Mutations in a nanobody designed against a WbuC cupin domain

The target was the cupin domain of a WbuC metalloprotein from Lentisphaerota: MKIIDHEKLEELGALAVQAPRKRTHCNLHESLDAPIQRLCVTGEKETVFPPHRHRDKWELSVILKGRASVYIYHEDGSVKESFEMIPGGEALSAIEIPEGIWHNYVFRESGTTLLEVKKGPFTPIAPEDTAPFAGVKPA

The starting binder was a 116-residue nanobody (VHH): EVQLVESGGGLVQAGGSLRLFCAASGFTISDDNTAWLRQAPGKRREWVALILPDGSIKYADSVKDRFTISRDNAKNTVSLQMNSLKPEDTAIYFCARYDGSIFQLWGQGTQVTVSS

Co-folded model of the target and the binder:
Amino acid sequence: MKIIDHEKLEELGALAVQAPRKRTHCNLHESLDAPIQRLCVTGEKETVFPPHRHRDKWELSVILKGRASVYIYHEDGSVKESFEMIPGGEALSAIEIPEGIWHNYVFRESGTTLLEVKKGPFTPIAPEDTAPFAGVKPA
Amino acid sequence: EVQLVESGGGLVQAGGSLRLFCAASGFTISDDNTAWLRQAPGKRREWVALILPDGSIKYADSVKDRFTISRDNAKNTVSLQMNSLKPEDTAIYFCARYDGSIFQLWGQGTQVTVSS
Repeated sequence: MKIIDHEKLEELGALAVQAPRKRTHCNLHESLDAPIQRLCVTGEKETVFPPHRHRDKWELSVILKGRASVYIYHEDGSVKESFEMIPGGEALSAIEIPEGIWHNYVFRESGTTLLEVKKGPFTPIAPEDTAPFAGVKPA
Repeated sequence: EVQLVESGGGLVQAGGSLRLFCAASGFTISDDNTAWLRQAPGKRREWVALILPDGSIKYADSVKDRFTISRDNAKNTVSLQMNSLKPEDTAIYFCARYDGSIFQLWGQGTQVTVSS
């Protein structure tokens, strides 16, 4: 049994602040071969999530703490859509991104945590599936 | 200076073996994910093996059971043992640091050529 409670979220926040790239992960899936990946990602406002796509994987994100923006991009790097995510508020609590869609997240509060559920097994994102404008945040 | 340097490439006959090495300087190799990728002539760069800080390992299907990735924390290196080599394994092999989103640091590559 794995539990994500208030104490766990605070722990992840503290780890993310101390990390060189200002983010940390907590895996809920049993191994890299799991047919469904489940993990928490916690980060900071300065955390960089480069735009990327998963050619053959859907991705469900549920915000557990904090505030985030989700950006959906055209192939040329222009923003197609954007959404705000806030737990239990008037904004989105969750979003599922279909396979092949260019996207990223921008965290708007310290210690923001997303629960991500993805089709498995784990594979690293191919270099051509990370956008050339990595590190750029939309306004 | 932060860098990765590959070595151990060369010419080998089909069915043979090679061991590649990736040496890190300027950072601790076990703090991040380390991957081996390869680029065959006219092909896209593809990942072949990955080792995580916790020691978890993943292989591409095309090399599973033939290649073995390992890490030596004392030497600050990652290596790739390649057995049962085939002509289609001919490529430039790169090691790279993978942060969970992108390959952010690359070596210059080492050529592996497998003759039939």

The site comprised target strand residues, including Arg23, and loops bearing Arg21, Leu32, Phe49 to Arg55, and Phe122 to Thr130. Numbering is sequential along each chain and follows no antibody scheme. All structures and effects on binding came from computational prediction, and none was measured in a laboratory. Each round mutated the parent sequence, meaning the best binder so far, and was compared with it.

In round 1, with isoleucine in place of Ser101 and tyrosine in place of Phe103, both in CDR3, the binder was predicted to hold the target far more firmly. Ile101 gave up serine's hydrogen bond to target Arg23 but lay against target Phe49 and His52. Tyr103 kept contact with target Pro127, exchanged Pro124 for Ile125 and Thr130, and hydrogen-bonded to the Ile125 backbone. Either the nonpolar contact or the new hydroxyl could have helped. Both mutations entered the parent sequence.

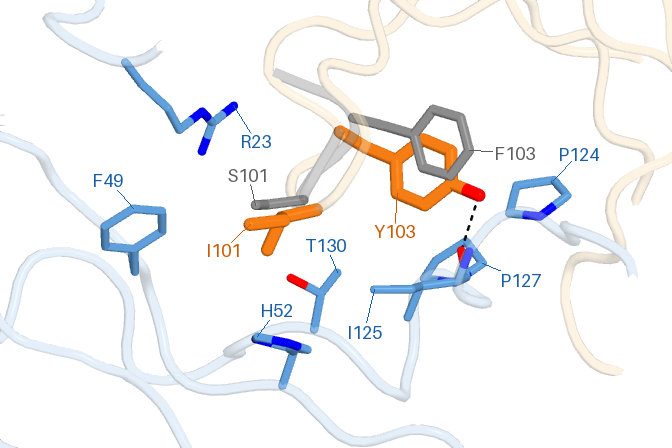
Ile101 and Tyr103 near target Phe49, His52, Ile125 and Pro127, with old side chains gray, new ones orange and target residues blue. Throughout, dashed lines are the polar contacts of just the one model drawn; a bond that most other predictions lack is treated as absent in the text.

Carrying glutamate in place of Ser56 in CDR2, the round 2 binder was essentially unchanged in predicted binding. Serine had only grazed target Leu32, whereas glutamate rested against it and hydrogen-bonded to its backbone. The cost of shedding water from a carboxylate may have offset these gains. Ser56 stayed.

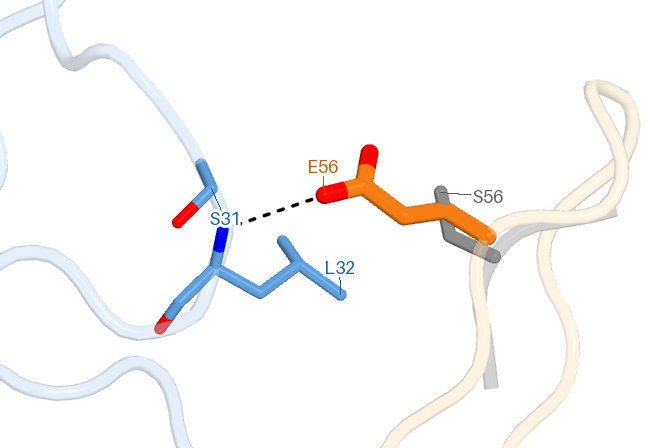
Glutamate in place of Ser56, with target Ser31 and Leu32.

Following the introduction of phenylalanine in place of Gly100 in CDR3, round 3 predicted that the target would be bound about as well as before. Glycine had made only marginal contact with target Ile125. The ring reached target His25 and Phe122, but without evident benefit, and the parent sequence was kept.

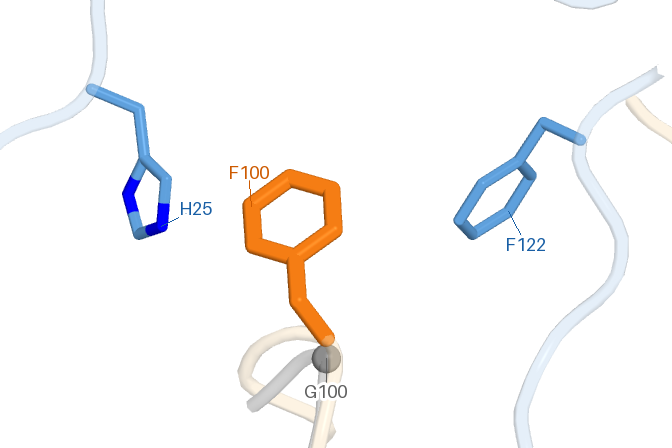
Phenylalanine in place of Gly100, with target His25 and Phe122.

In round 4, lysine in place of Tyr103 appeared to compromise predicted binding severely, and was discarded. Tyrosine had lain along target Ile125, Pro127 and Thr130, while the lysine variant could not be placed reliably. A flexible, charged chain was probably a poor substitute for a ring on this largely nonpolar surface.

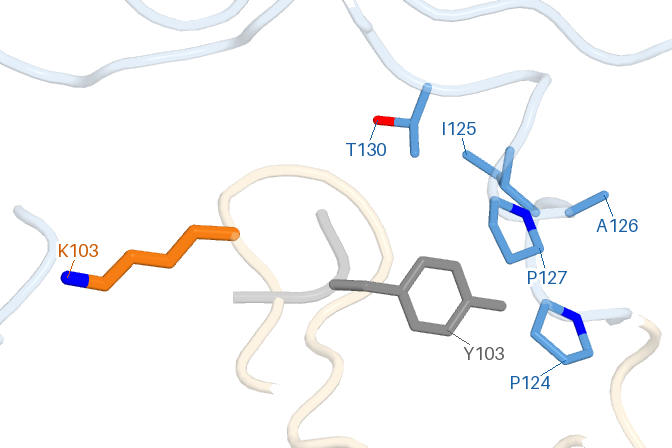
Lysine in place of Tyr103, overlaid on the parent's pose beside target Pro124 to Pro127 and Thr130.

Where phenylalanine stood in place of Leu52 in CDR2, in round 5, predicted affinity was roughly preserved. Both residues contacted target Leu32, and the ring also reached target Phe122. The position seemed to accept either hydrophobic side chain, and leucine was retained.

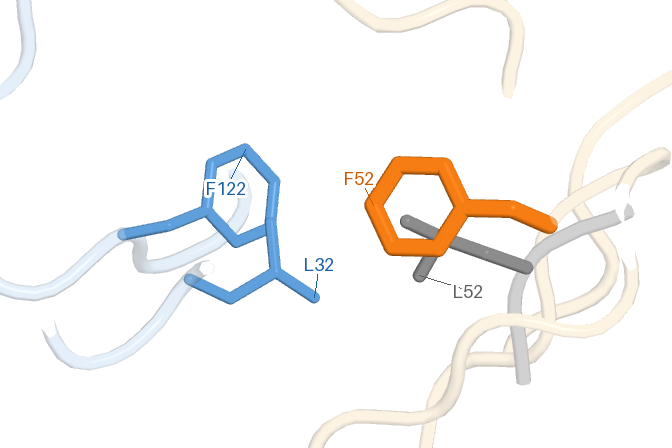
Phenylalanine in place of Leu52, with target Leu32 and Phe122.

In round 6, with glycine in place of Tyr103, the binder was predicted to hold the target far less firmly. No dependable binding arrangement emerged. Glycine introduced no charge, so losing the ring and its hydrogen bond to target Ile125 seemed damaging in itself, although a looser loop may have contributed. Tyr103 stayed.

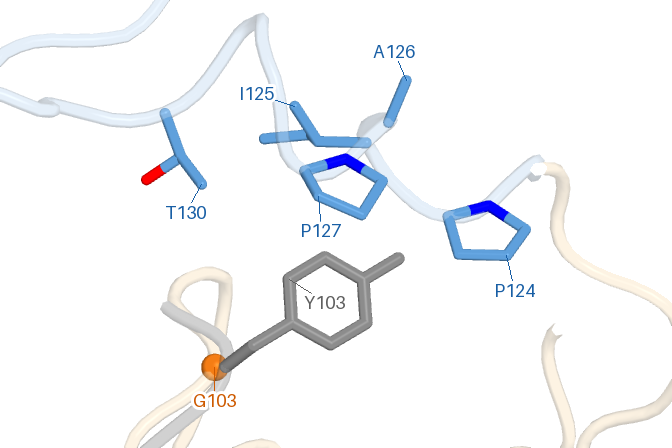
Glycine in place of Tyr103, overlaid on the parent's pose near target Ile125, Pro127 and Thr130.

Carrying glutamate in place of Gln104 in CDR3, the round 7 binder was improved in predicted binding. Glutamine had only brushed target Arg21, whereas the similarly sized glutamate formed a salt bridge with it. Binder Asp99 lost its own bridge to that arginine, but added negative charge evidently suited this basic patch overall. Glu104 joined the parent sequence.

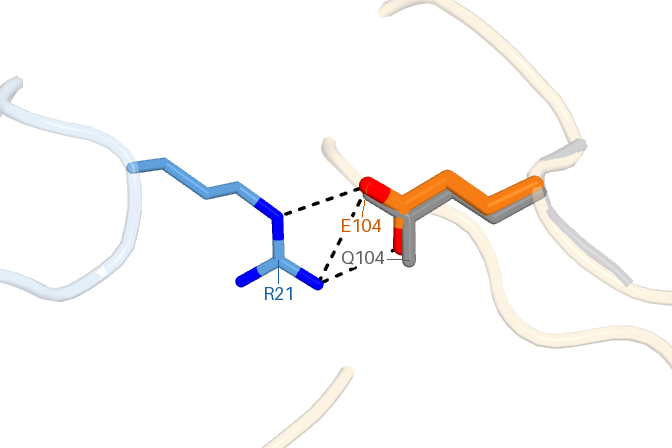
Glutamate in place of Gln104, with target Arg21.

Following the introduction of serine in place of Arg97 in CDR3, round 8 predicted that the target would be bound far worse. Arg97 had sat close to the like-charged target Arg21, which serine scarcely reached, so relief of repulsion did not predict the result. Binder Asp99 also lost its backbone hydrogen bond to target Arg23, suggesting that Arg97 helped shape the loop. The arginine was kept.

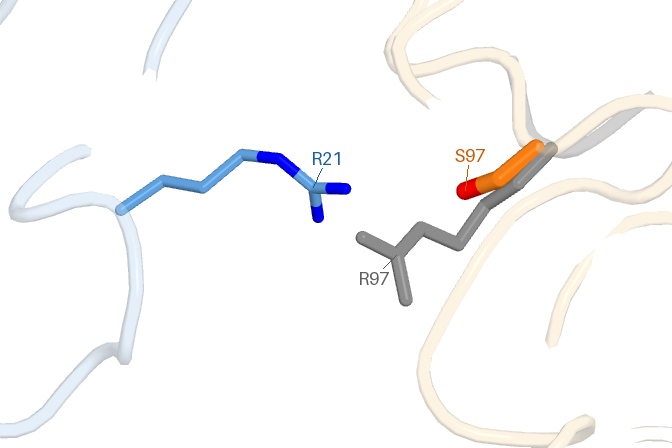
Serine in place of Arg97, with target Arg21.

In round 9, leucine in place of Ile101 appeared about neutral for predicted binding. Both isomers nestled against target Phe49, Pro50 and His52, and the leucine variant added a backbone hydrogen bond to target Thr130. Nonpolar bulk seemed to matter more than branching, and isoleucine remained.

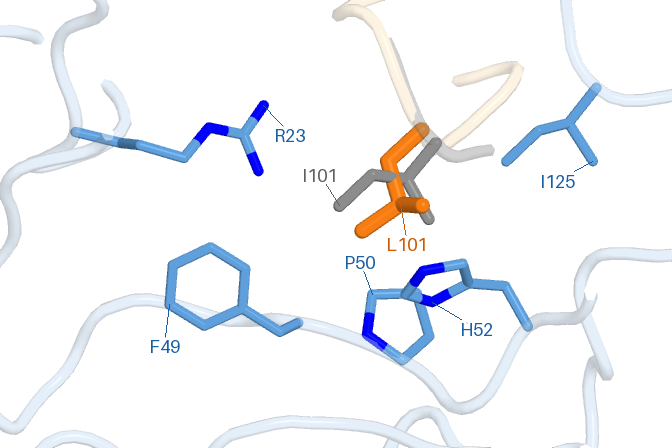
Leucine in place of Ile101, with target Phe49, Pro50 and His52.

Where asparagine stood in place of Tyr98 in CDR3, in round 10, predicted affinity fell sharply. Tyrosine had rested on target Pro124 and hydrogen-bonded to the target Ile125 backbone. Asparagine made no lasting contact, probably being too short and polar to do either job, and was dropped.

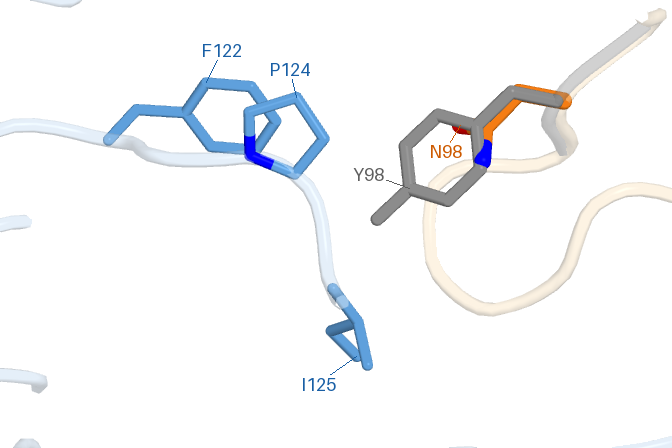
Asparagine in place of Tyr98, with target Phe122, Pro124 and Ile125.

In round 11, with tyrosine in place of Asp99 and aspartate in place of Tyr103, both in CDR3, the binder was predicted to hold the target much less firmly. Its placement was uncertain. The pair removed the carboxylate that had bridged to target Arg23 and the ring that had covered target Ile125 and Pro127. Earlier results at position 103 suggested that the ring's loss could suffice, leaving the role of Asp99 unresolved. Neither mutation was kept.

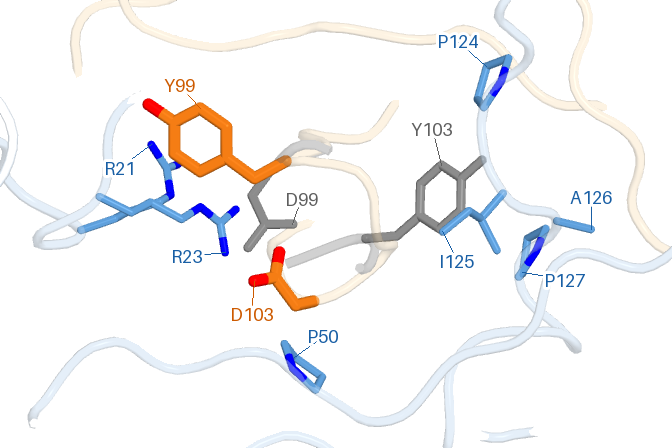
Tyrosine in place of Asp99 and aspartate in place of Tyr103, overlaid on the parent's pose near target Arg21, Arg23, Ile125 and Pro127.

Carrying glycine in place of Tyr98 and phenylalanine in place of Ile102, both in CDR3, the round 12 binder was impaired in predicted binding. Gly98 lost tyrosine's hold on target Pro124 and Ile125. Phe102 kept isoleucine's contact with target Pro50, lost Thr130, and reached Arg23, His52 and Ile125. The binder shifted, and its framework Arg44 lost a salt bridge to target Glu128. The two effects could not be separated, and the parent sequence stood.

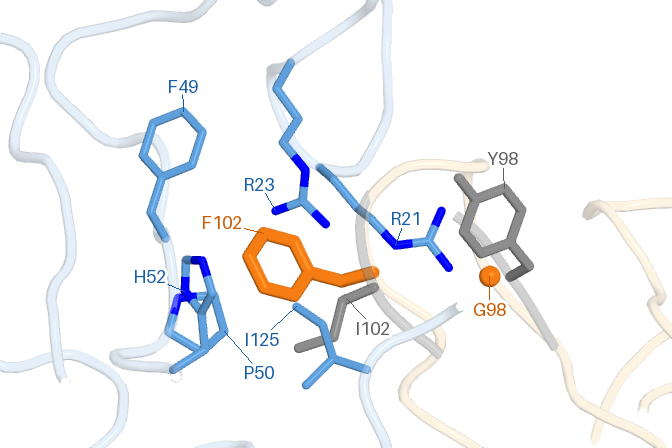
Phenylalanine in place of Ile102 and glycine in place of Tyr98, with the parent overlaid on the new pose near target Arg21, Arg23, Pro50, His52 and Ile125.

Following the introduction of methionine in place of Ile101 and arginine in place of Tyr103, round 13 predicted much weaker binding. No trustworthy complex was obtained to show what replaced the old contacts around target Pro50 and Ile125. The result resembled that for lysine at 103, so it said little about methionine. Both mutations were discarded.

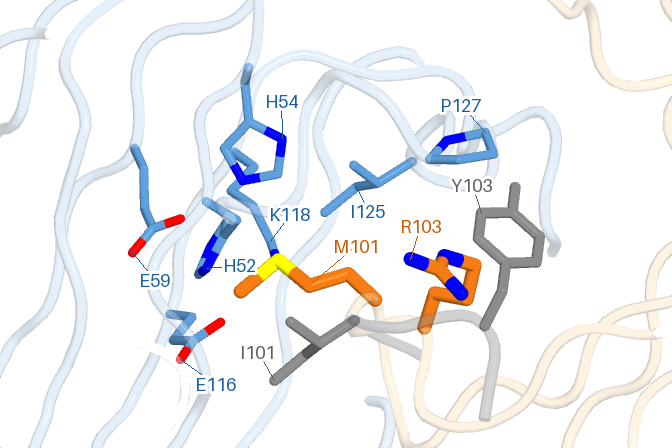
Methionine in place of Ile101 and arginine in place of Tyr103, with target residues including His52, His54, Ile125 and Pro127.

In round 14, arginine in place of Asp32 in CDR1, together with valine in place of Ile101, appeared to compromise predicted binding. A salt bridge with target Arg21 became a meeting of like charges, and the shorter valine kept target Pro50 and His52 but lost Phe49. Either change could have been responsible, and neither was retained.

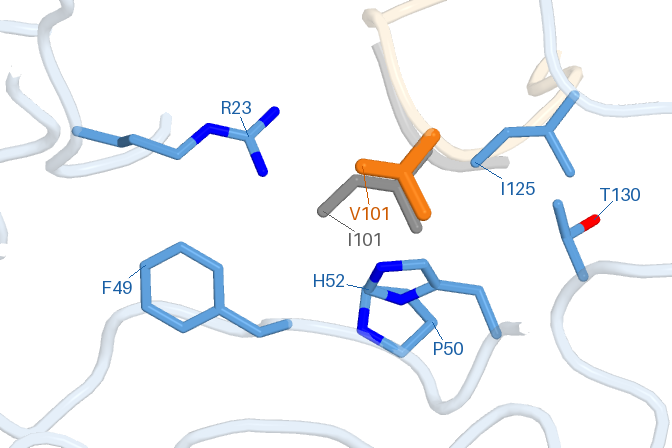
Valine in place of Ile101, with target Phe49, Pro50 and His52.

Where phenylalanine again stood in place of Gly100, in round 15, predicted affinity climbed. Glycine had only skimmed target Arg23 and Ile125, whereas the ring settled against target Arg23, His25, Val41 and Phe49. Binder Asp99 regained its salt bridge to target Arg21, although it lost its backbone hydrogen bond to Arg23, and binder Ile101 lost contact with target Phe49. The parent differed from that of round 3 only by Glu104. The ring's different seating plausibly explained the gain, but the contacts did not show why it moved. Phe100 was carried forward.

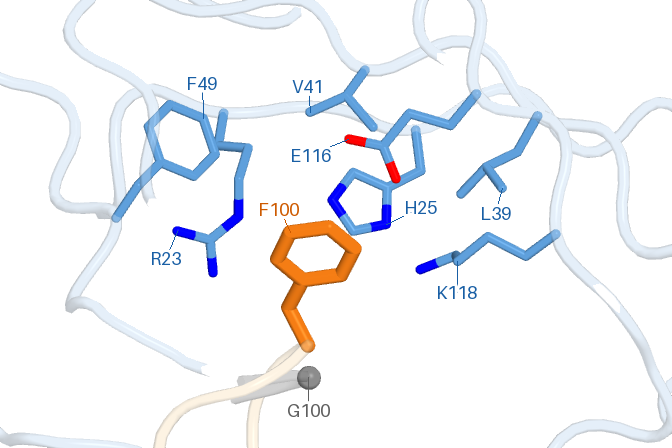
Phenylalanine in place of Gly100, with target Arg23, His25, Val41 and Phe49.

In round 16, with serine in place of Tyr98 and aspartate in place of Tyr103, the binder was predicted to hold the target far less firmly. It could not be positioned with confidence. Small polar residues had replaced both rings along target Pro124 to Pro127, presumably forfeiting their hydrogen bonds to the Ile125 backbone as well. The parent sequence was kept.

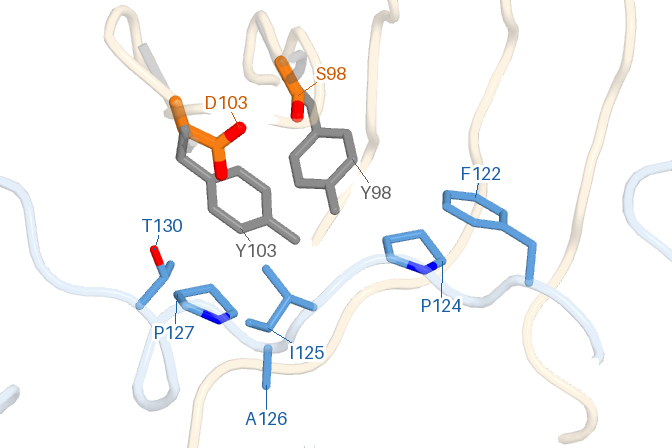
Aspartate in place of Tyr103 and serine in place of Tyr98, overlaid on the parent's pose near target Pro124, Ile125 and Pro127.

The best design came from round 15 and carried Phe100, Ile101, Tyr103 and Glu104. It had a confidently modelled interface and was predicted to bind far better than the starting nanobody.

Its sequence was: EVQLVESGGGLVQAGGSLRLFCAASGFTISDDNTAWLRQAPGKRREWVALILPDGSIKYADSVKDRFTISRDNAKNTVSLQMNSLKPEDTAIYFCARYDFIIYELWGQGTQVTVSS

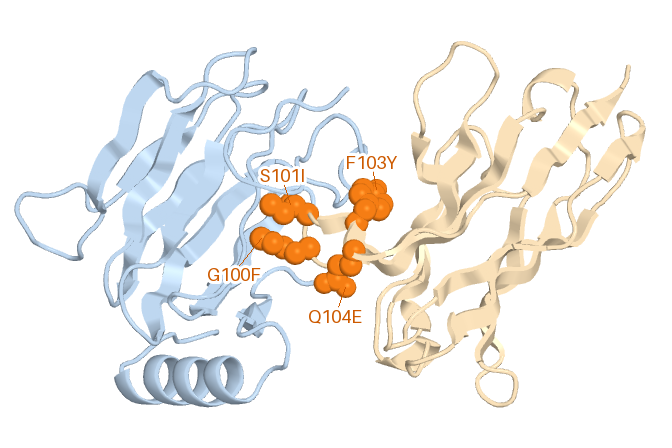
The final complex, with the target pale blue, the binder pale orange and side chains that differ from the start shown as orange spheres.

Overall, the predictions favored an interface carried by CDR3. They favored tyrosines at binder positions 98 and 103, whose rings covered the target's proline-rich loop and whose hydroxyls could reach the Ile125 backbone. Isoleucine or leucine suited position 101, beside target Pro50 and His52, and phenylalanine suited position 100 when seated near target Val41 and Phe49 in the presence of Glu104. Target Arg21 and Arg23 were met by the binder's acidic Asp32, Asp99 and Glu104, although only Glu104 was tested alone. The extra CDR2 contacts from positions 52 and 56 brought no clear gain. The predictions argued against small or charged replacements for either tyrosine, against trading binder Arg97 for serine despite its like-charged neighbor, and, less certainly, against a positive charge at binder position 32.